Engineer: How does a small helical binder grip a surface where hydrophobic side chains lie among lysines and arginines, whose charged tips need water or a polar partner? That is the problem posed by this site on an OsmC family protein from the Bacteroidota/Chlorobiota group.

The target is: MTSVTVERMDDTFHFRATNEVGCTVDMDSIPDRDGEPKGSGPMQLLLMGLGGCSGMDVVLILNKSRQIIDTFRVEVSGERTPVADATPYSEIHVQYHLTGELDPGKVVRAVKLSLEKYCSAAKTLEHTASITYSCSVNGVDYK

The starting minibinder, 64 residues long, is: GSEEEEEREREKRSILEMLRDMAELMKRSDDEFSRMIFEYLKKELEELDPDSEELQEILRELEQ

Backbone model:
């Protein structure tokens, strides 16, 4: 069983999550924040988790396929649509940017395998959101 | 079209190369992750090319 602790840090909306080994993430209210926010919006953390989880999968798959990654960046964006009184993500797009000694076919396949089959964050979110992706390898776009 | 056929052939080649990469890892160690990726890729290739001789060669090597 994995657990985290989330604690209110001030008399407004600054919250801090801490995991079992002491790593932290700060959260705050983004849309309605007076002044500079002290952390990420909570809903953005779902996108951050997806990008991180899938990104690690892609790196592992490519390493096992003898690819050399010089740089790796992923941009995750989402649309939120009302369901009752909440606004969950309904569409999420994951855009990968890689440079290195890479076969673009292997990169596209690794991304597909992660998001469609292996990534637990994607499998969690896909019940409410349609997840799409795109890739750039050494500056060239691929489906 | 010929553009769609070229893309399908590139896709097949990439899958086969990755299948060979995973098979080599499986021969050297009992790597569960590589086995899982191998099974996903095998299924994908079977949908694209049900009669792939290259896949059958890979499978025969693994049985040894």
């Amino acid at each position: 069983m994995t657990s985290v602790t989330v604690e209110r840090m001030d008399d407004t909306f600054h919250f801090r999550a801490t995991n079992e080994v002491g790593c932290t993430v700060d959260m705050d209210s983004i849309p309605d924040r007076d002044g500079e926010p002290k952390g990420s919006g909570p809903m953005q953390l779902l996108l951050m988790g997806l990008g991180g989880c899938s990104g690690m999968d892609v790196v592992l798959i490519l390493n096992k396929s003898r690819q050399i990654i010089d740089t790796f960046r992923v941009e995750v964006s989402g649309e939120r649509t009302p369901v009752a009184d909440a606004t969950p993500y309904s569409e999420i797009h994951v855009q990968y940017h890689l440079t290195g000694e890479l076969d673009p076919g292997k990169v596209v396949r690794a991304v597909k395998l992660s998001l469609e089959k292996y990534c637990s964050a994607a499998k969690t979110l896909e019940h409410t959101a349609s997840i799409t992706y795109s890739c750039s390898v050494n500056g060239v776009d691929y489906k | 079209g010929s553009e769609e056929e070229e893309e399908r052939e590139r896709e097949k080649r990439s899958i086969l190369e990755m299948l060979r990469d995973m098979a080599e890892l499986m021969k050297r160690s009992d790597d569960e992750f590589s086995r899982m990726i191998f099974e996903y890729l095998k299924k994908e290739l079977e949908e694209l090319d049900p009669d792939s001789e290259e896949l059958q060669e890979i499978l025969r090597e693994l049985e040894q």

Analyst: Every structure and binding outcome here is computed, and none is measured in an assay. The binder's first helix lies against target Lys64, Ser65, Gly105, Lys106 and Arg109. After a loop, its second helix covers target Leu60, Ile61, Leu113 and Tyr118.

Engineer: What does Glu44Met, in the binder's second helix, do?

Analyst: The mutant ranks lower, so the starting design remains the baseline. Glu44 forms salt bridges with target Arg109 and Lys112, whereas methionine only rests against Arg109. That nonpolar contact probably cannot repay the lost charge pairing.

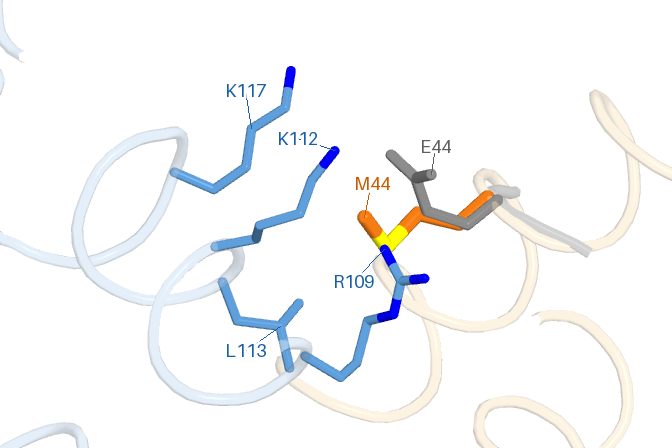
Glu44Met near target Arg109 and Lys112, with the old side chain gray, the new one orange and target residues blue. Only one of the repeated predictions is pictured each time, with dashes for its possible hydrogen bonds; the text goes by what most predictions agree on, which may be fewer bonds.

Engineer: And Leu41Phe, in the same helix?

Analyst: The ranking is about the same, and leucine stays. Either side chain lies against target Arg109 and Leu113. Hydrogen bonds appear from binder Asp21 to target Ser65 and from binder Tyr40 to target Glu116, without evident benefit.

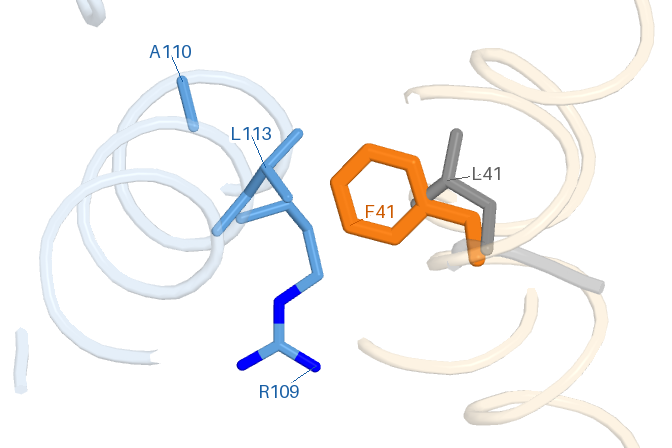
Leu41Phe beside target Arg109, Ala110 and Leu113.

Engineer: How does Asp21Met fare in the first helix?

Analyst: It is expected to reduce affinity greatly. Asp21 touches target Ser65 and pairs with both Arg66 and Lys106. With methionine, the binder cannot be placed reliably, which suggests that the carboxylate helps anchor this helix.

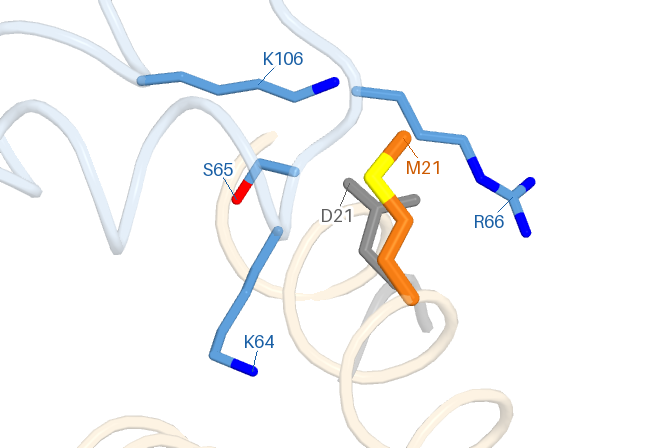
Asp21Met with target Ser65, Arg66 and Lys106.

Engineer: What about Ser14Asn together with Leu25Pro, both in that helix?

Analyst: This mutant is inferior by the score. Asparagine keeps serine's contact with target Gly105, but proline loses leucine's contact with target Lys64, and binder Glu11 no longer leans on target Arg109. Proline may distort the helix, though neither edit can be blamed alone.

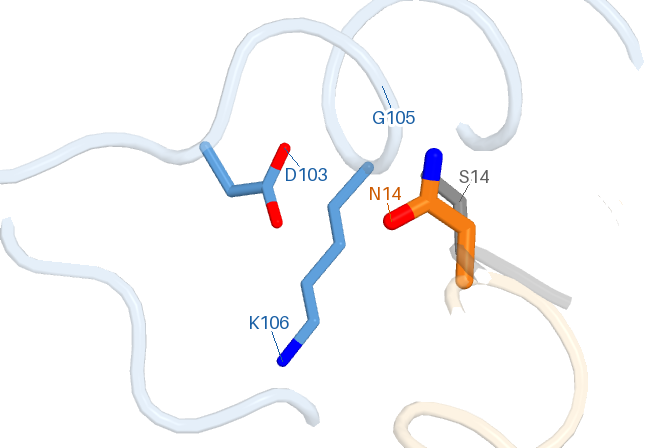
Ser14Asn near target Asp103, Gly105 and Lys106.

Engineer: Suppose the edit is Asp21Glu.

Analyst: It ranks level with the baseline and is not kept. Glutamate retains the salt bridge to target Lys106 and hydrogen-bonds to Ser65, but gives up Arg66. Set beside the methionine result, this suggests that charge matters more here than length.

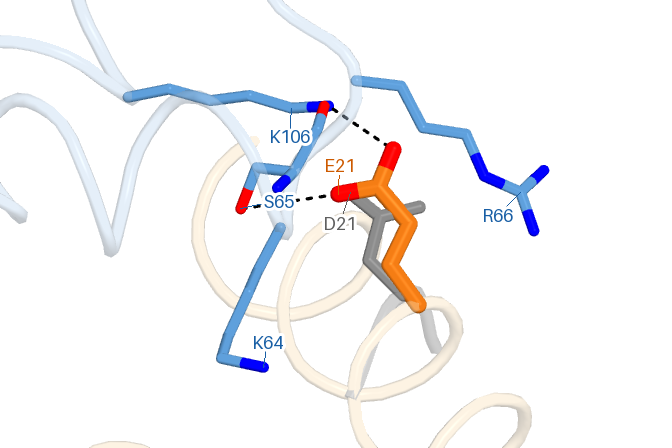
Asp21Glu with target Ser65, Arg66 and Lys106.

Engineer: And Met22Phe, one position along?

Analyst: That mutant is expected to be a stronger binder, and it becomes the baseline. Methionine lies against target Lys64 and Ser65, while phenylalanine meets Lys64 and Ile61. Binder Asp21 also gains a hydrogen bond to target Ser65. The rigid ring plausibly suits the nonpolar surface formed by the isoleucine and the lysine's carbon chain.

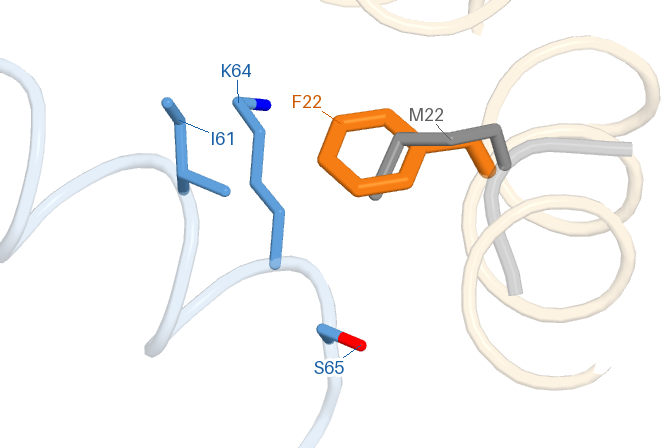
Met22Phe beside target Ile61, Lys64 and Ser65.

Engineer: What comes of Phe22Ile with Tyr40Leu, one edit in each helix?

Analyst: The pair ranks lower. Isoleucine keeps target Lys64 but misses Ile61, while leucine touches target Leu113, Lys117 and Tyr118, as tyrosine does. Binder Ser34 gains contact with target Lys64, and binder Asp21 loses its hydrogen bond. Losing Ile61 may be the cost, but this mutant cannot separate the edits.

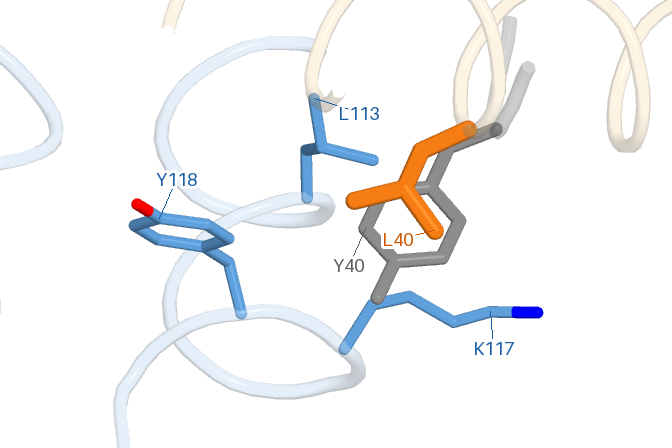
Tyr40Leu against target Leu113, Lys117 and Tyr118.

Engineer: And Phe22Ile alone?

Analyst: It is expected to be a far weaker binder. Isoleucine only grazes target Lys64 and leaves Ile61, so it seems to lack the ring's reach. The contacts do not explain why the penalty is milder alongside Tyr40Leu.

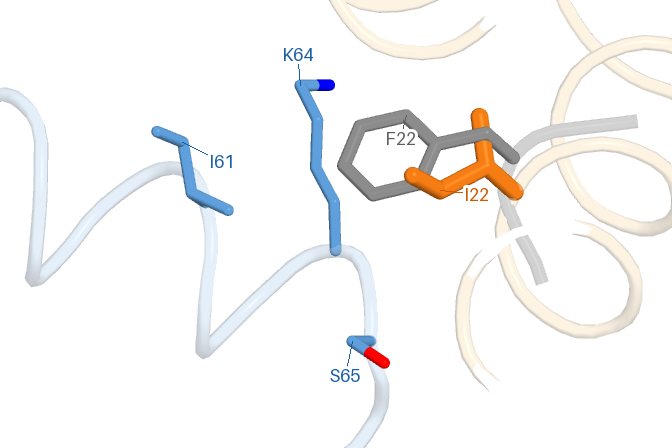
Phe22Ile beside target Ile61, Lys64 and Ser65.

Engineer: How about Ser14Lys, earlier in the first helix?

Analyst: It ranks far lower. Lysine preserves the contact with target Gly105 and adds a salt bridge to Asp103, and binder Tyr40 gains a hydrogen bond to the backbone of target Lys117. Those gains leave the drop unexplained. A long, positive side chain may be unwelcome so near target Lys106.

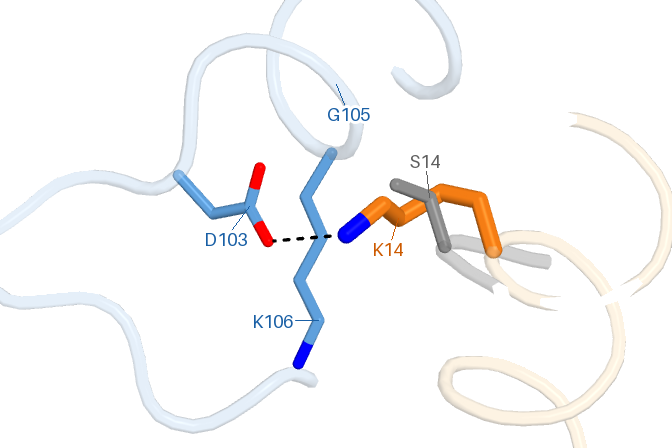
Ser14Lys near target Asp103, Gly105 and Lys106.

Engineer: What does Glu44Asp do in the second helix?

Analyst: The edit is expected to enhance affinity, and it joins Phe22 in the baseline. Just before the edit, Glu44 touches and pairs with target Arg109 alone. Aspartate forms salt bridges with both Arg109 and Lys117, so the shorter chain may position the same charge more favorably.

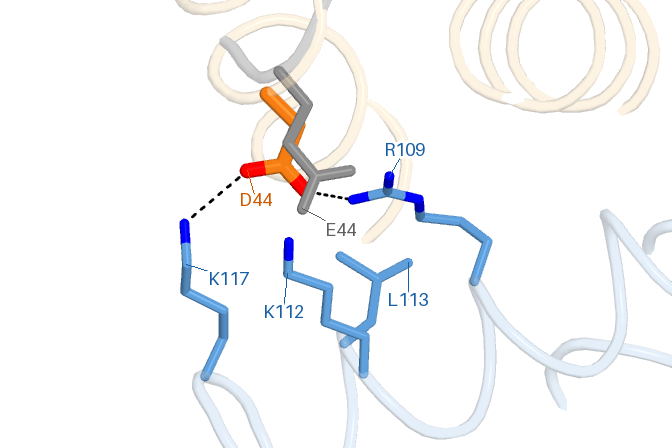
Glu44Asp with target Arg109, Lys112 and Lys117.

Engineer: And Asp44Pro?

Analyst: By the score, it is far inferior. The acid that pairs with target Arg109 and Lys117 is gone, and no dependable binding arrangement emerges. Proline also lacks the backbone hydrogen that helices use for bonding, so both charge and shape may suffer.

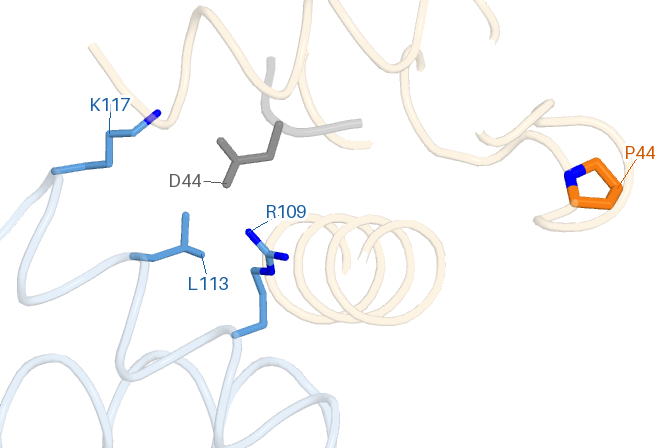
Asp44Pro laid onto the baseline's pose, near target Arg109, Leu113 and Lys117.

Engineer: In the binder's loop, what happens with Asp31Gln?

Analyst: Affinity is expected to fall sharply. A salt bridge to target Lys64 becomes a hydrogen bond. Binder Glu11 also loses its bridge to target Lys112, and binder Asp21 its packing against target Arg66. A neutral amide appears to be a poor substitute for the charge.

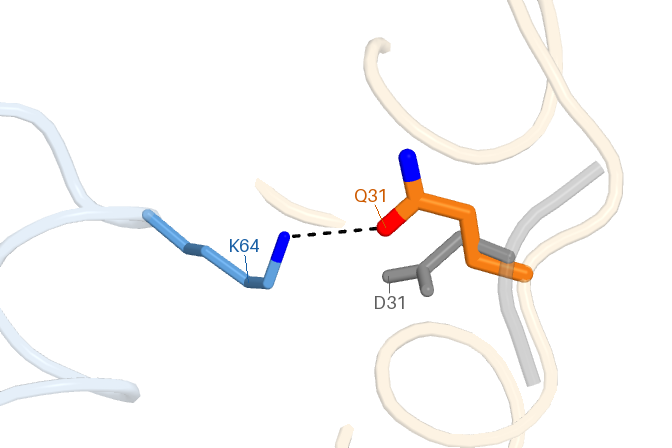
Asp31Gln beside target Lys64.

Engineer: How does Glu11Asp, in the first helix, compare?

Analyst: Its rank is essentially unchanged, so glutamate stays. Both acids pair with target Arg109 and Lys112, whose flexible chains can probably accommodate either length. Binder Tyr40 loses contact with target Tyr118 at no apparent net cost.

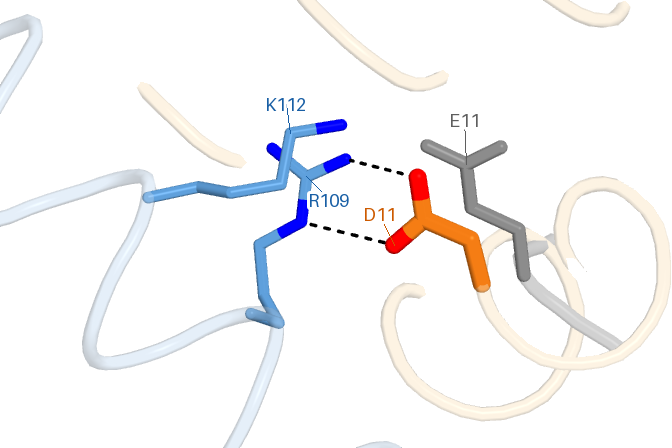
Glu11Asp with target Arg109 and Lys112.

Engineer: And Leu25Arg, toward the end of that helix?

Analyst: A much weaker binder is expected. Leucine rests against target Lys64, whereas arginine finds no lasting partner, and the binder sits differently on the target. Repulsion from target Lys64 and Arg66 may compound the lost packing.

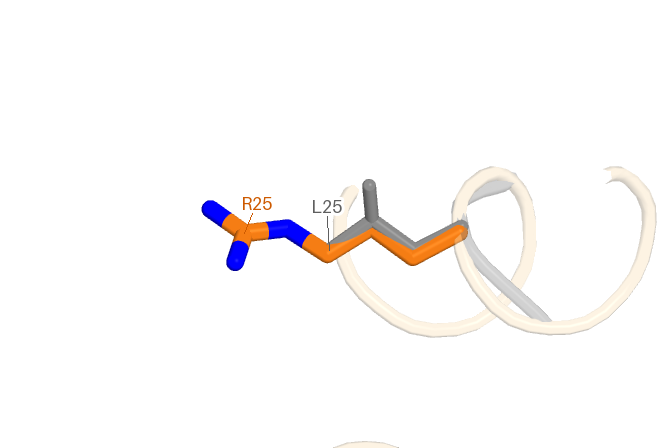
Leu25Arg, with the old binder laid onto the new pose and no target residue close enough to draw.

Engineer: What about Glu24Ala in the first helix with Ser34Asp in the second?

Analyst: The mutant is superior by the score, and both edits enter the baseline. Glu24 only brushes target Arg66, and alanine has no stable contact. Ser34 skims target Lys64, whereas aspartate settles against it and forms a salt bridge. A close approach of like charges, binder Arg28 and target Arg66, disappears, as does binder Glu11's bridge to target Lys112. The new charge pair is a plausible cause, but neither edit is isolated.

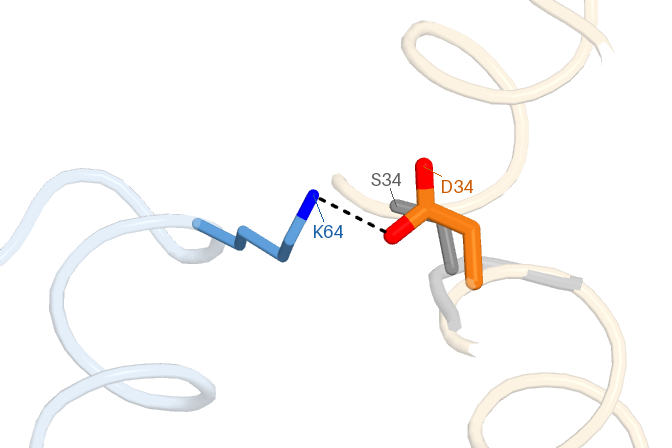
Ser34Asp beside target Lys64.

Engineer: And Arg13Phe with Ala24Glu, both in the first helix?

Analyst: They rank about even with the baseline and are not carried forward. Neither position holds a steady contact with the target, before or after. This hints that Ala24 contributes little, although Arg13Phe could mask an effect.

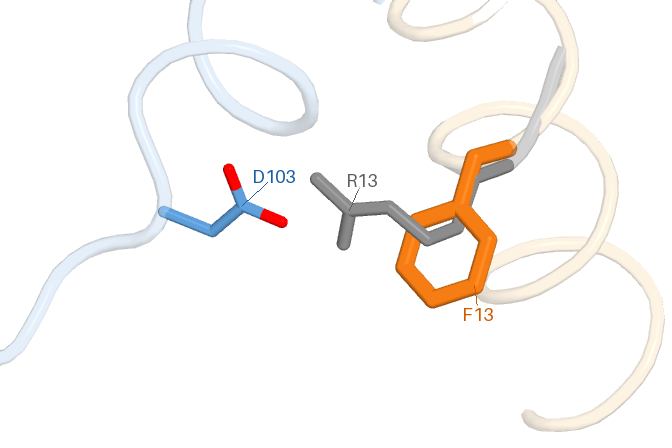
Arg13Phe with target Asp103.

Engineer: Which design is best overall?

Analyst: The one carrying Met22Phe, Glu24Ala, Ser34Asp and Glu44Asp. It ranks far higher than the start, and its interface is predicted with confidence.

Its sequence is: GSEEEEEREREKRSILEMLRDFAALMKRSDDEFDRMIFEYLKKDLEELDPDSEELQEILRELEQ

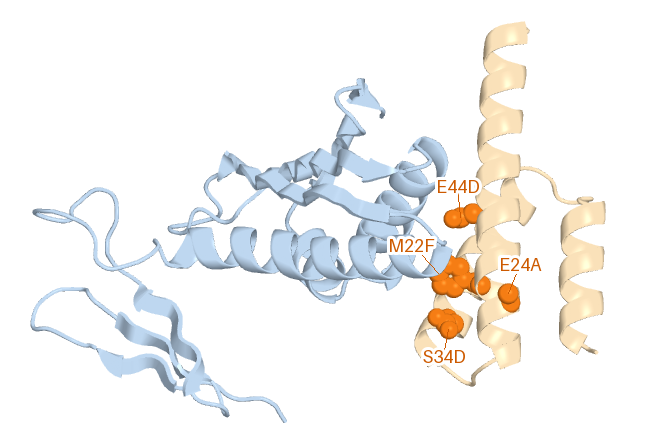
The whole final complex, with the target pale blue, the binder pale orange and side chains that differ from the start as orange spheres.

Engineer: What does this target want from a binder?

Analyst: The predictions favor a hydrophobic face bordered by acids. At binder position 22, they prefer phenylalanine, which reaches target Ile61 and Lys64, to methionine or isoleucine. Binder Leu25 adds nonpolar contact with Lys64. Binder Phe33, Met36, Ile37 and Tyr40 cover the target patch of Leu60, Ile61, Leu113 and Tyr118, and binder Ile15 and Met18 lie along target Arg109, though no single edit tests these six. Binder position 41 accepts leucine or phenylalanine.

Around that face, they favor acids at binder position 21 for target Lys106 and Arg66, at 31 and probably 34 for target Lys64, and at 44 for target Arg109. Aspartate is preferred at 44, although its bridge to target Lys117 is absent from the final model. Either acid serves at 21, and also at 11, opposite Arg109.

They disfavor neutral replacements for the acids at 21, 31 and 44, positive side chains at 14 and 25, and proline within the helices. An added salt bridge does not by itself ensure higher predicted affinity, so each new charge is best judged against all its neighbors.